Biochemist: The target is ribonuclease P protein subunit p14, with this sequence: MPAPATTYERIVYKNPSEYHYMKVRLEFQDGGVGLNAAQFKQLLISALKELFGEVDAALPLDVLTYEEKTLSAILRICSSGLVKLWSSLTLLGSYKGKNCAFRVIQVSPFLLALSGNSRELVLN

The starting minibinder is: SRRRREALEELREALREVRKSGSGSSPIARNAKDFISYRLDNEDFFDSEDMREVIRFLELVIKRLKRRGEGDLERAVFRFKRAVFFDQ

A model of the two together, with the target as the first chain:
């Protein structure tokens, strides 16, 4: 007989997946600014720092792919950092004085489940 | 459990309120809608620490969307918070 769940600590840990993958695109309201891969990653890190501070922003975050022409990326984040990443992307509103926003296109614990353009992904 | 079902119901209410406020224009509302939908579809991926972070995220979203009298969203998130953490 399983032990009853506590009402205080409603622990719902069911996911054994170590990572989550997120397909995102940075969109500017009025034309925008180009970003290379290092600048794109720095923007992600800065968004995390703004909400969570330096210590909590040290989450392992990888940019697995980056397409400079579309400002699109596939990100890998440890599963415990997914909500922090999603929050930071959602609340970002500007870059270098220009209004912008991230669009979260697809999220999955499985890299190959990302939408039909996943054929170029290199798997480990 | 009954508390889990109550929390999920309040999260569904929060989703409904975000949809009203973000009907097609706000990037914040669009991402919040997708976030809540993902949480509801993937509830097995979250633990109690993640739920605390979810509440913080939704409170920040409310703050950014508050220009339109988002009292119903604020109430839904408050009830979600109580369902997740109220046992004292």
């Amino acid at each position: 007989m399983p032990a009853p769940a506590t009402t205080y600590e409603r622990i719902v840990y069911k996911n054994p997946s170590e990572y989550h993958y997120m397909k995102v695109r940075l969109e500017f309201q009025d034309g925008g600014v180009g970003l290379n891969a290092a600048q794109f990653k720095q923007l992600l890190i800065s968004a995390l720092k703004e909400l969570f501070g330096e210590v909590d922003a040290a989450l392992p975050l990888d940019v697995l792919t980056y397409e400079e022409k579309t400002l699109s990326a596939i990100l890998r984040i440890c599963s415990s950092g997914l909500v922090k990443l999603w929050s930071s992307l959602t609340l970002l509103g500007s870059y270098k004085g220009k209004n912008c926003a991230f669009r979260v296109i697809q999220v999955s614990p499985f890299l190959l489940a990302l939408s039909g353009n996943s054929r170029e992904l290199v798997l480990n | 459990s009954r508390r889990r079902r109550e929390a999920l119901e309040e999260l569904r209410e929060a989703l409904r309120e975000v949809r009203k406020s973000g009907s097609g224009s706000s990037p914040i509302a669009r991402n919040a809608k997708d976030f809540i939908s993902y949480r509801l579809d993937n509830e097995d991926f979250f633990d109690s620490e993640d739920m605390r972070e979810v509440i913080r995220f939704l409170e920040l979203v409310i703050k950014r969307l508050k220009r339109r009298g988002e009292g119903d969203l604020e109430r839904a998130v408050f009830r979600f918070k109580r369902a997740v953490f109220f046992d004292q």

Structural biologist: All the structures and binding outcomes here are predictions, with no affinity measurements behind them.

Biochemist: The first variant is E43K+F57A. Binder loop residue E43 has no lasting target contact, while F57 in helix 3 rests against target S87 and T90. What happens?

Structural biologist: It is predicted to weaken binding, so the starting design remains our template, the best so far. The binder shifts, A57 meets target L51 and F52, and binder N31 loses a hydrogen bond to the backbone of target V104. The missing ring may have held the helices in register.

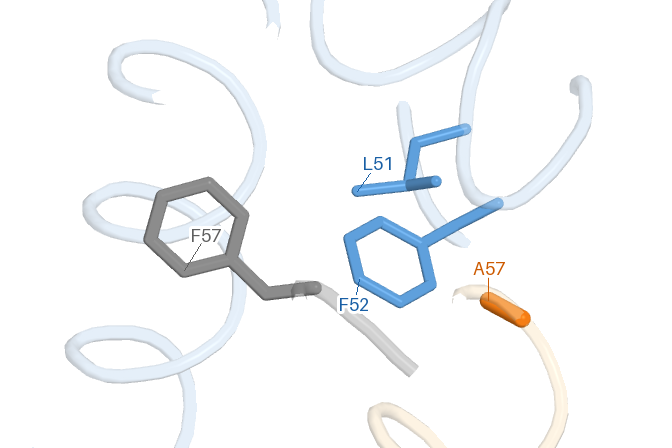
F57A near target L51 and F52, with the old binder overlaid on the new pose, the old side chain gray, the new orange and target residues blue. Throughout, dashed lines are the polar contacts of just the one model drawn; a bond that most other predictions lack is treated as absent in the text.

Biochemist: What about R4K+L60Y? Binder R4 in helix 1 has no steady partner, and L60 in helix 3 touches target L91.

Structural biologist: The modelled interface deteriorates sharply. Y60 lies against target F52 instead, and binder N31 again loses its bond to target V104. Tyrosine may be too bulky for the space beside target L91.

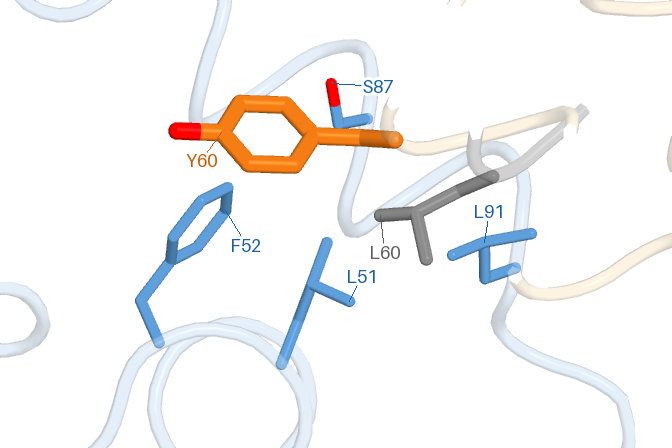
L60Y with target L51, F52, S87 and L91.

Biochemist: In F45L+F57N, binder loop residue F45 starts against target N15, H20 and P109, and F57 against target S87 and T90. How does it fare?

Structural biologist: It comes out far behind in the prediction, with no reliable placement of the binder. Removing both rings probably sacrifices nonpolar burial, though their contributions cannot be separated.

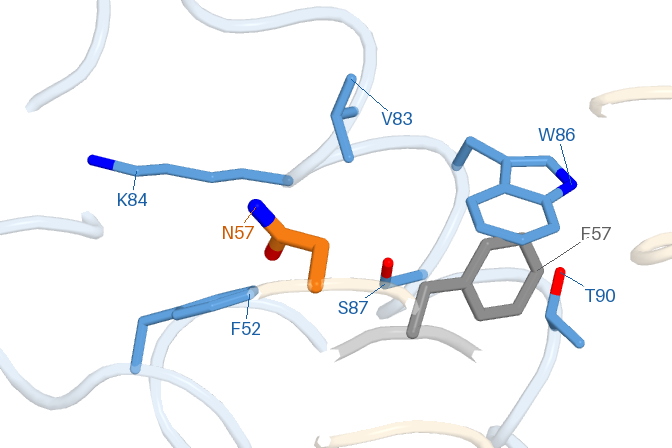
F57N amid target F52, V83, W86, S87 and T90.

Biochemist: And R3H+R56Y? Binder R3 makes no regular contact. R56 in helix 3 touches target F52 and hydrogen-bonds to the backbone of target L51.

Structural biologist: That pair is computed to be unfavorable. Y56 keeps the F52 contact, but the bond to target L51 goes, as does the one between binder N31 and target V104. Whether either loss causes the decline is unclear.

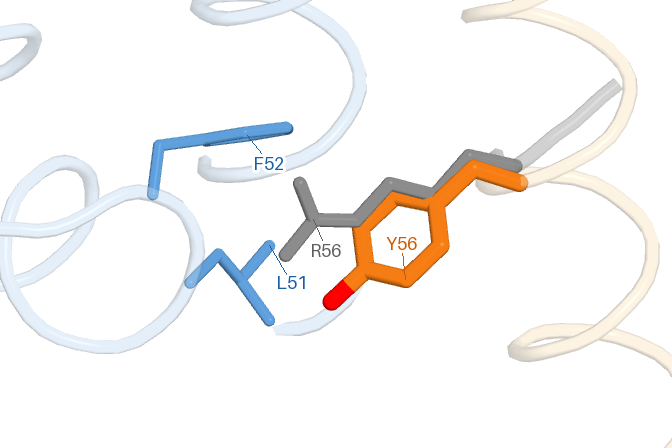
R56Y beside target L51 and F52.

Biochemist: Consider A7T+N31A+F45W. Binder A7 has no steady partner, and F45 meets target N15, H20 and P109. N31 in helix 2 touches target T90 and bonds to the backbone of target F102 and V104.

Structural biologist: These replacements are predicted to be very harmful, and no dependable binding geometry emerges. Alanine cannot make the amide's hydrogen bonds, a plausible cause, although the larger tryptophan could also interfere.

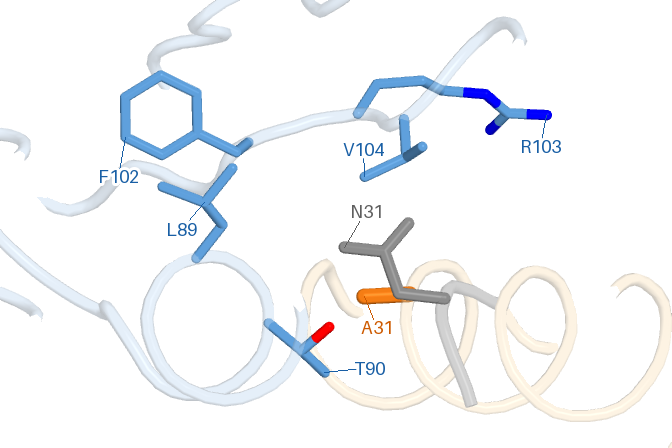
N31A with target T90, F102, R103 and V104.

Biochemist: What does Y38L+F57L do? Binder Y38 in helix 2 hydrogen-bonds to target H20 and lies against it, W86 and V107. Binder F57 covers target S87 and T90.

Structural biologist: It is predicted to weaken binding greatly, leaving the binder's position uncertain. Leucine is still hydrophobic, so a ring's size or flatness may matter at one or both sites.

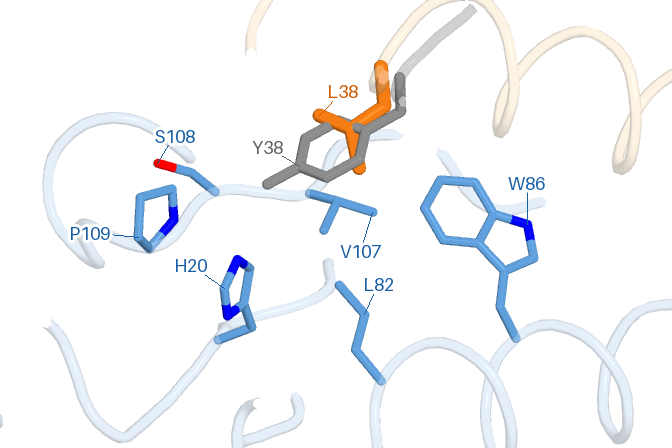
Y38L among target H20, L82, W86 and V107.

Biochemist: How about D34G+Y38H? Binder D34 in helix 2 only grazes target W86 and V104, and Y38 again starts against target H20, W86 and V107.

Structural biologist: This is predicted to be harmless, with no real gain, so the template stays. The binder shifts, and H38 retains target W86 and V107 without bonding to H20. That suggests the ring matters more than the hydrogen bond.

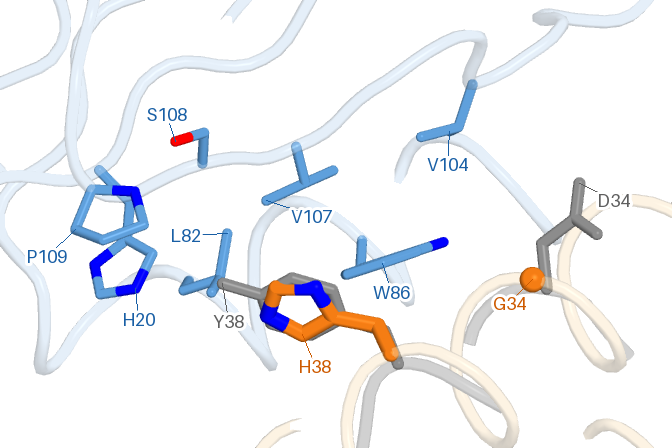
Y38H and D34G with target H20, W86, V104 and V107.

Biochemist: P27I+R30S alters helix 2, where binder P27 touches target A101 and R30 lies against target R103, positive beside positive. What is the result?

Structural biologist: The modelled interface improves, and this becomes the template. I27 reaches target E27, A101 and R103, S30 only brushes R103, and binder N31 gains a hydrogen bond to target T90. Less charge repulsion and broader packing could both contribute.

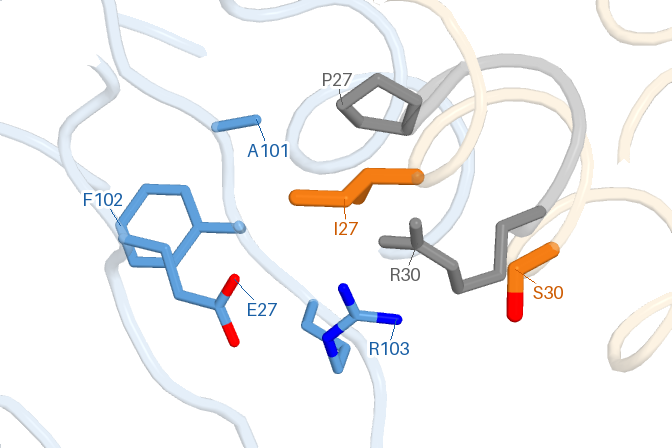
P27I and R30S near target E27, A101 and R103.

Biochemist: And S1D+V54S on that template? Binder S1 has no persistent contact, while V54 in helix 3 sits against target V83.

Structural biologist: The variant comes out behind in the prediction. S54 hardly reaches target V83, and a small polar side chain is probably poor cover for that nonpolar surface.

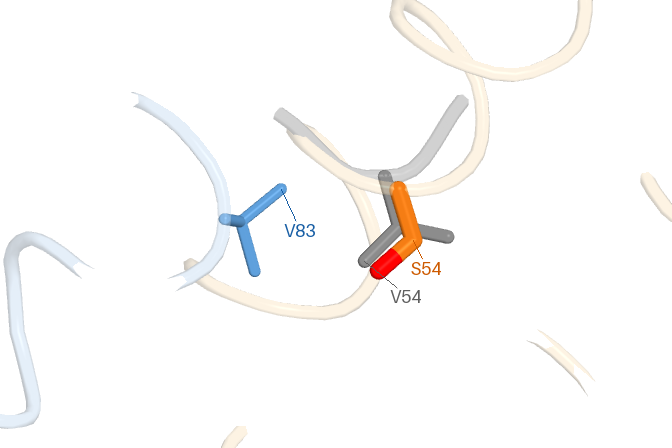
V54S beside target V83.

Biochemist: What of I28N+L60F? Binder I28 in helix 2 leans on target T90, and L60 on target L91.

Structural biologist: It is computed to be strongly unfavorable, and the binder cannot be placed with confidence. Lost hydrophobic contact at 28 or crowding by a ring at 60 might be responsible.

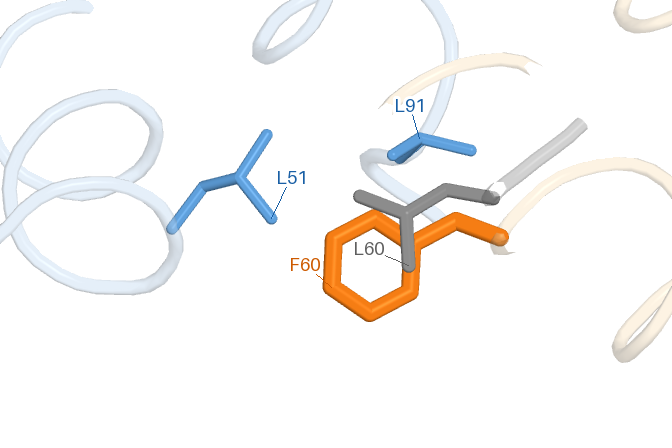
L60F with target L51 and L91.

Biochemist: Take F35E+Y38W. Binder F35 in helix 2 covers target V83 and W86. In this template, Y38 touches target H20, L82, W86 and V107 and bonds to H20.

Structural biologist: The modelled interface deteriorates badly. W38 keeps those neighbors without the bond, while E35 holds target W86, leaves V83 and hydrogen-bonds to S87. The binder shifts, and its I28 loses target T90. Burying a carboxylate is probably costly, though tryptophan's bulk may contribute.

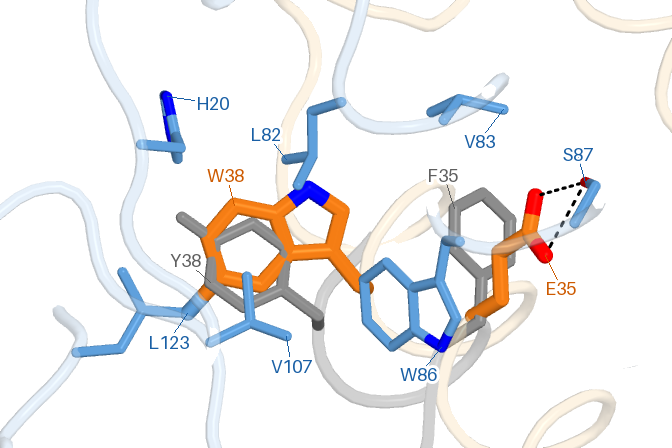
Y38W and F35E with target H20, V83, W86, S87 and V107.

Biochemist: How does I28K+L60V compare, given that binder I28 touches target T90 and L60 touches target L91?

Structural biologist: It falls far behind in the prediction. Both contacts survive, and K28 even bonds to the backbone of target T90, although binder V54 loses target V83. The contacts hardly explain so large a drop; partly burying lysine's charge might.

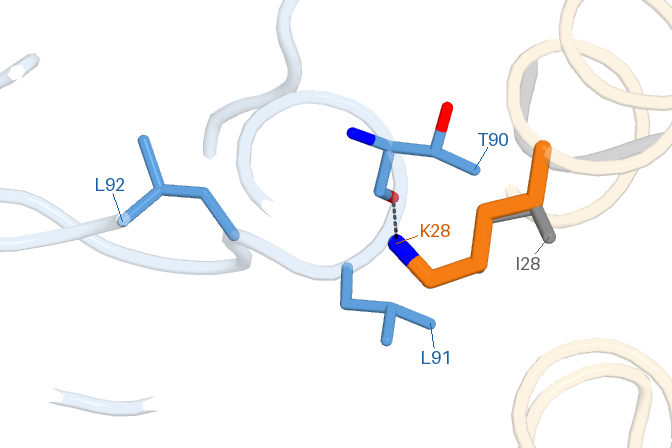
I28K near target T90, L91 and L92.

Biochemist: What about R4L+R56F+D72E? Binder R4 and D72, in helices 1 and 4, lack steady contacts. R56 touches target F52 and bonds to the backbone of target L51.

Structural biologist: The combination is predicted to strengthen binding and becomes the template. F56 lies against target L51 and F52, while L4 and E72 remain unengaged. Binder F46, D50 and F57 gain target L82, V83 and L91 respectively, though I27 loses target E27 and F57 loses target W86. The backbone bond seems dispensable. Phenylalanine may suit this greasy patch better than tyrosine with its hydroxyl, but the companion replacements and templates differ too.

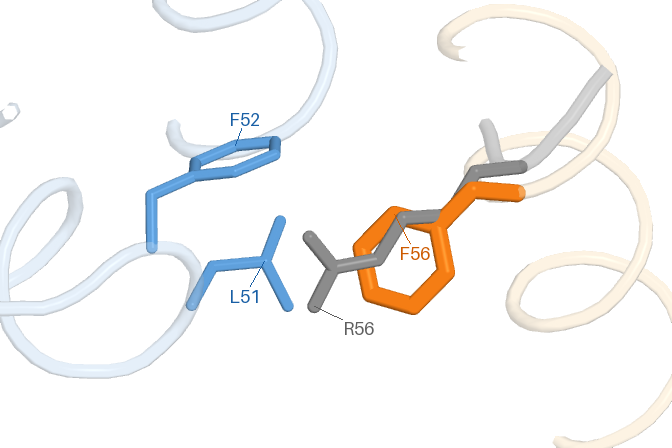
R56F beside target L51 and F52.

Biochemist: In E53L+L60Q, binder E53 in helix 3 starts against target V83 and K84, with a salt bridge to K84. L60 now touches target L51 and L91. What follows?

Structural biologist: The prediction is about level, so the template is kept. L53 retains both neighbors without the salt bridge, and Q60 keeps only target L91. Neither that charge pair nor leucine at 60 looks essential, unless opposing effects cancel.

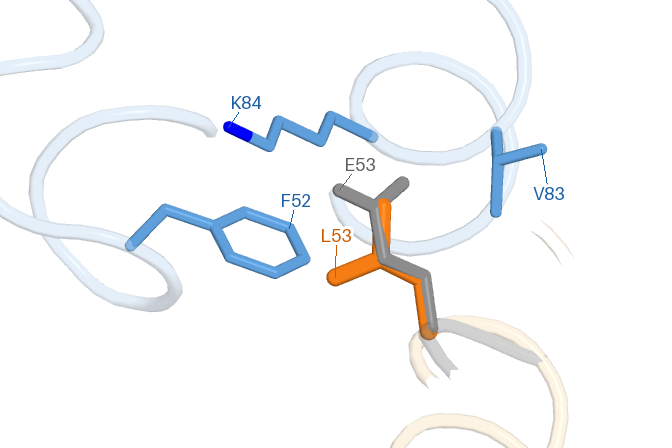
E53L with target F52, V83 and K84.

Biochemist: And F35L+D50L? Binder F35 covers target V83 and W86, and D50 in helix 3 also meets V83.

Structural biologist: This pair is predicted to be helpful and is carried into the template. The leucines keep those contacts. In the binder's loop, F45 trades target P109 for S79 and L82, and F46 loses target L82. A more hydrophobic surround for target V83 is a likely benefit, though neither replacement can be credited alone.

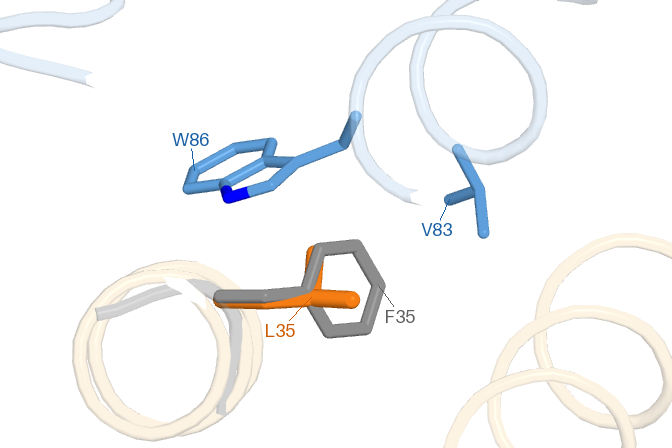
F35L next to target V83 and W86.

Biochemist: What does N31F+N42V give? Binder loop residue N42 has no regular partner. N31 touches target T90 and V104 and hydrogen-bonds to T90, with further bonds involving backbone atoms to target W86, F102 and V104.

Structural biologist: Binding is predicted to weaken severely, and no trustworthy arrangement appears. A phenyl ring is bulkier and cannot replace the amide's bonds. Together with the N31A variant, this points to asparagine as an anchor, though neither changes it alone.

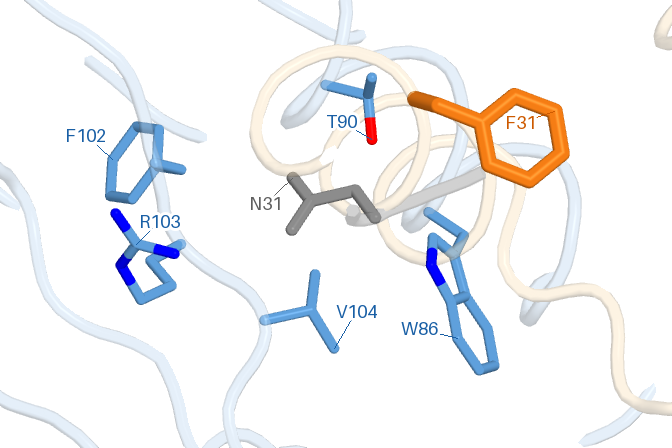
N31F overlaid on the earlier design's pose, with target W86, T90, F102 and V104.

Biochemist: How about I28L+F57Q? Binder I28 touches target T90, and F57 spans target S87, T90 and L91.

Structural biologist: It is computed to be highly unfavorable. L28 keeps target T90, but Q57 retreats to target S87, forming a hydrogen bond, and binder E53 loses its salt bridge to target K84. The new bond probably cannot repay the lost aromatic surface.

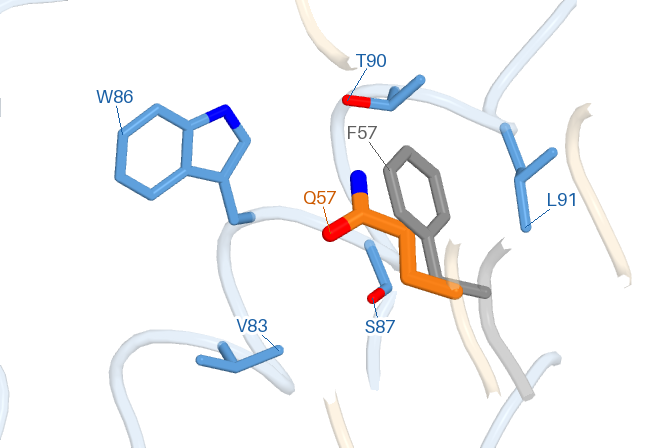
F57Q among target W86, S87, T90 and L91.

Biochemist: Which design is best overall?

Structural biologist: The template carrying R4L+P27I+R30S+F35L+D50L+R56F+D72E comes out far ahead of the start in the prediction, with a confidently modelled interface. Its sequence is: SRRLREALEELREALREVRKSGSGSSIIASNAKDLISYRLDNEDFFDSELMREVIFFLELVIKRLKRRGEGELERAVFRFKRAVFFDQ

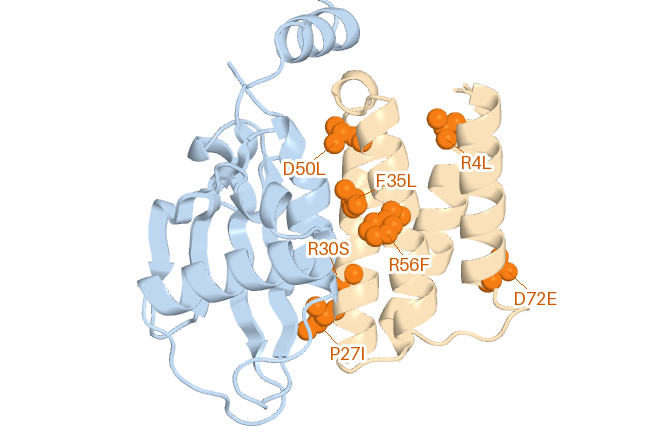
The final complex, with the target pale blue, the binder pale orange and side chains that differ from the start as orange spheres.

Biochemist: So what does this target want from a binder?

Structural biologist: The predictions favor a largely hydrophobic face on helices 2 and 3 around a polar anchor, binder N31, which bonds to the target's strand backbone at F102 and V104. They favor F57 over target S87, T90 and L91, isoleucine at 28 against target T90, and tyrosine or histidine at 38 beside target W86 and V107. Binder L35, L50 and V54 surround target V83, F56 covers target L51 and F52, and F45 reaches target H20 and L82. Near target R103, the uncharged I27 and S30 are preferred.

Because the replacements come in groups, each preference is an inference. The changes to avoid appear to be losing the amide at 31 or the ring at 57, putting polar or charged side chains at 28, 35 or 54, and introducing an aromatic ring at 60.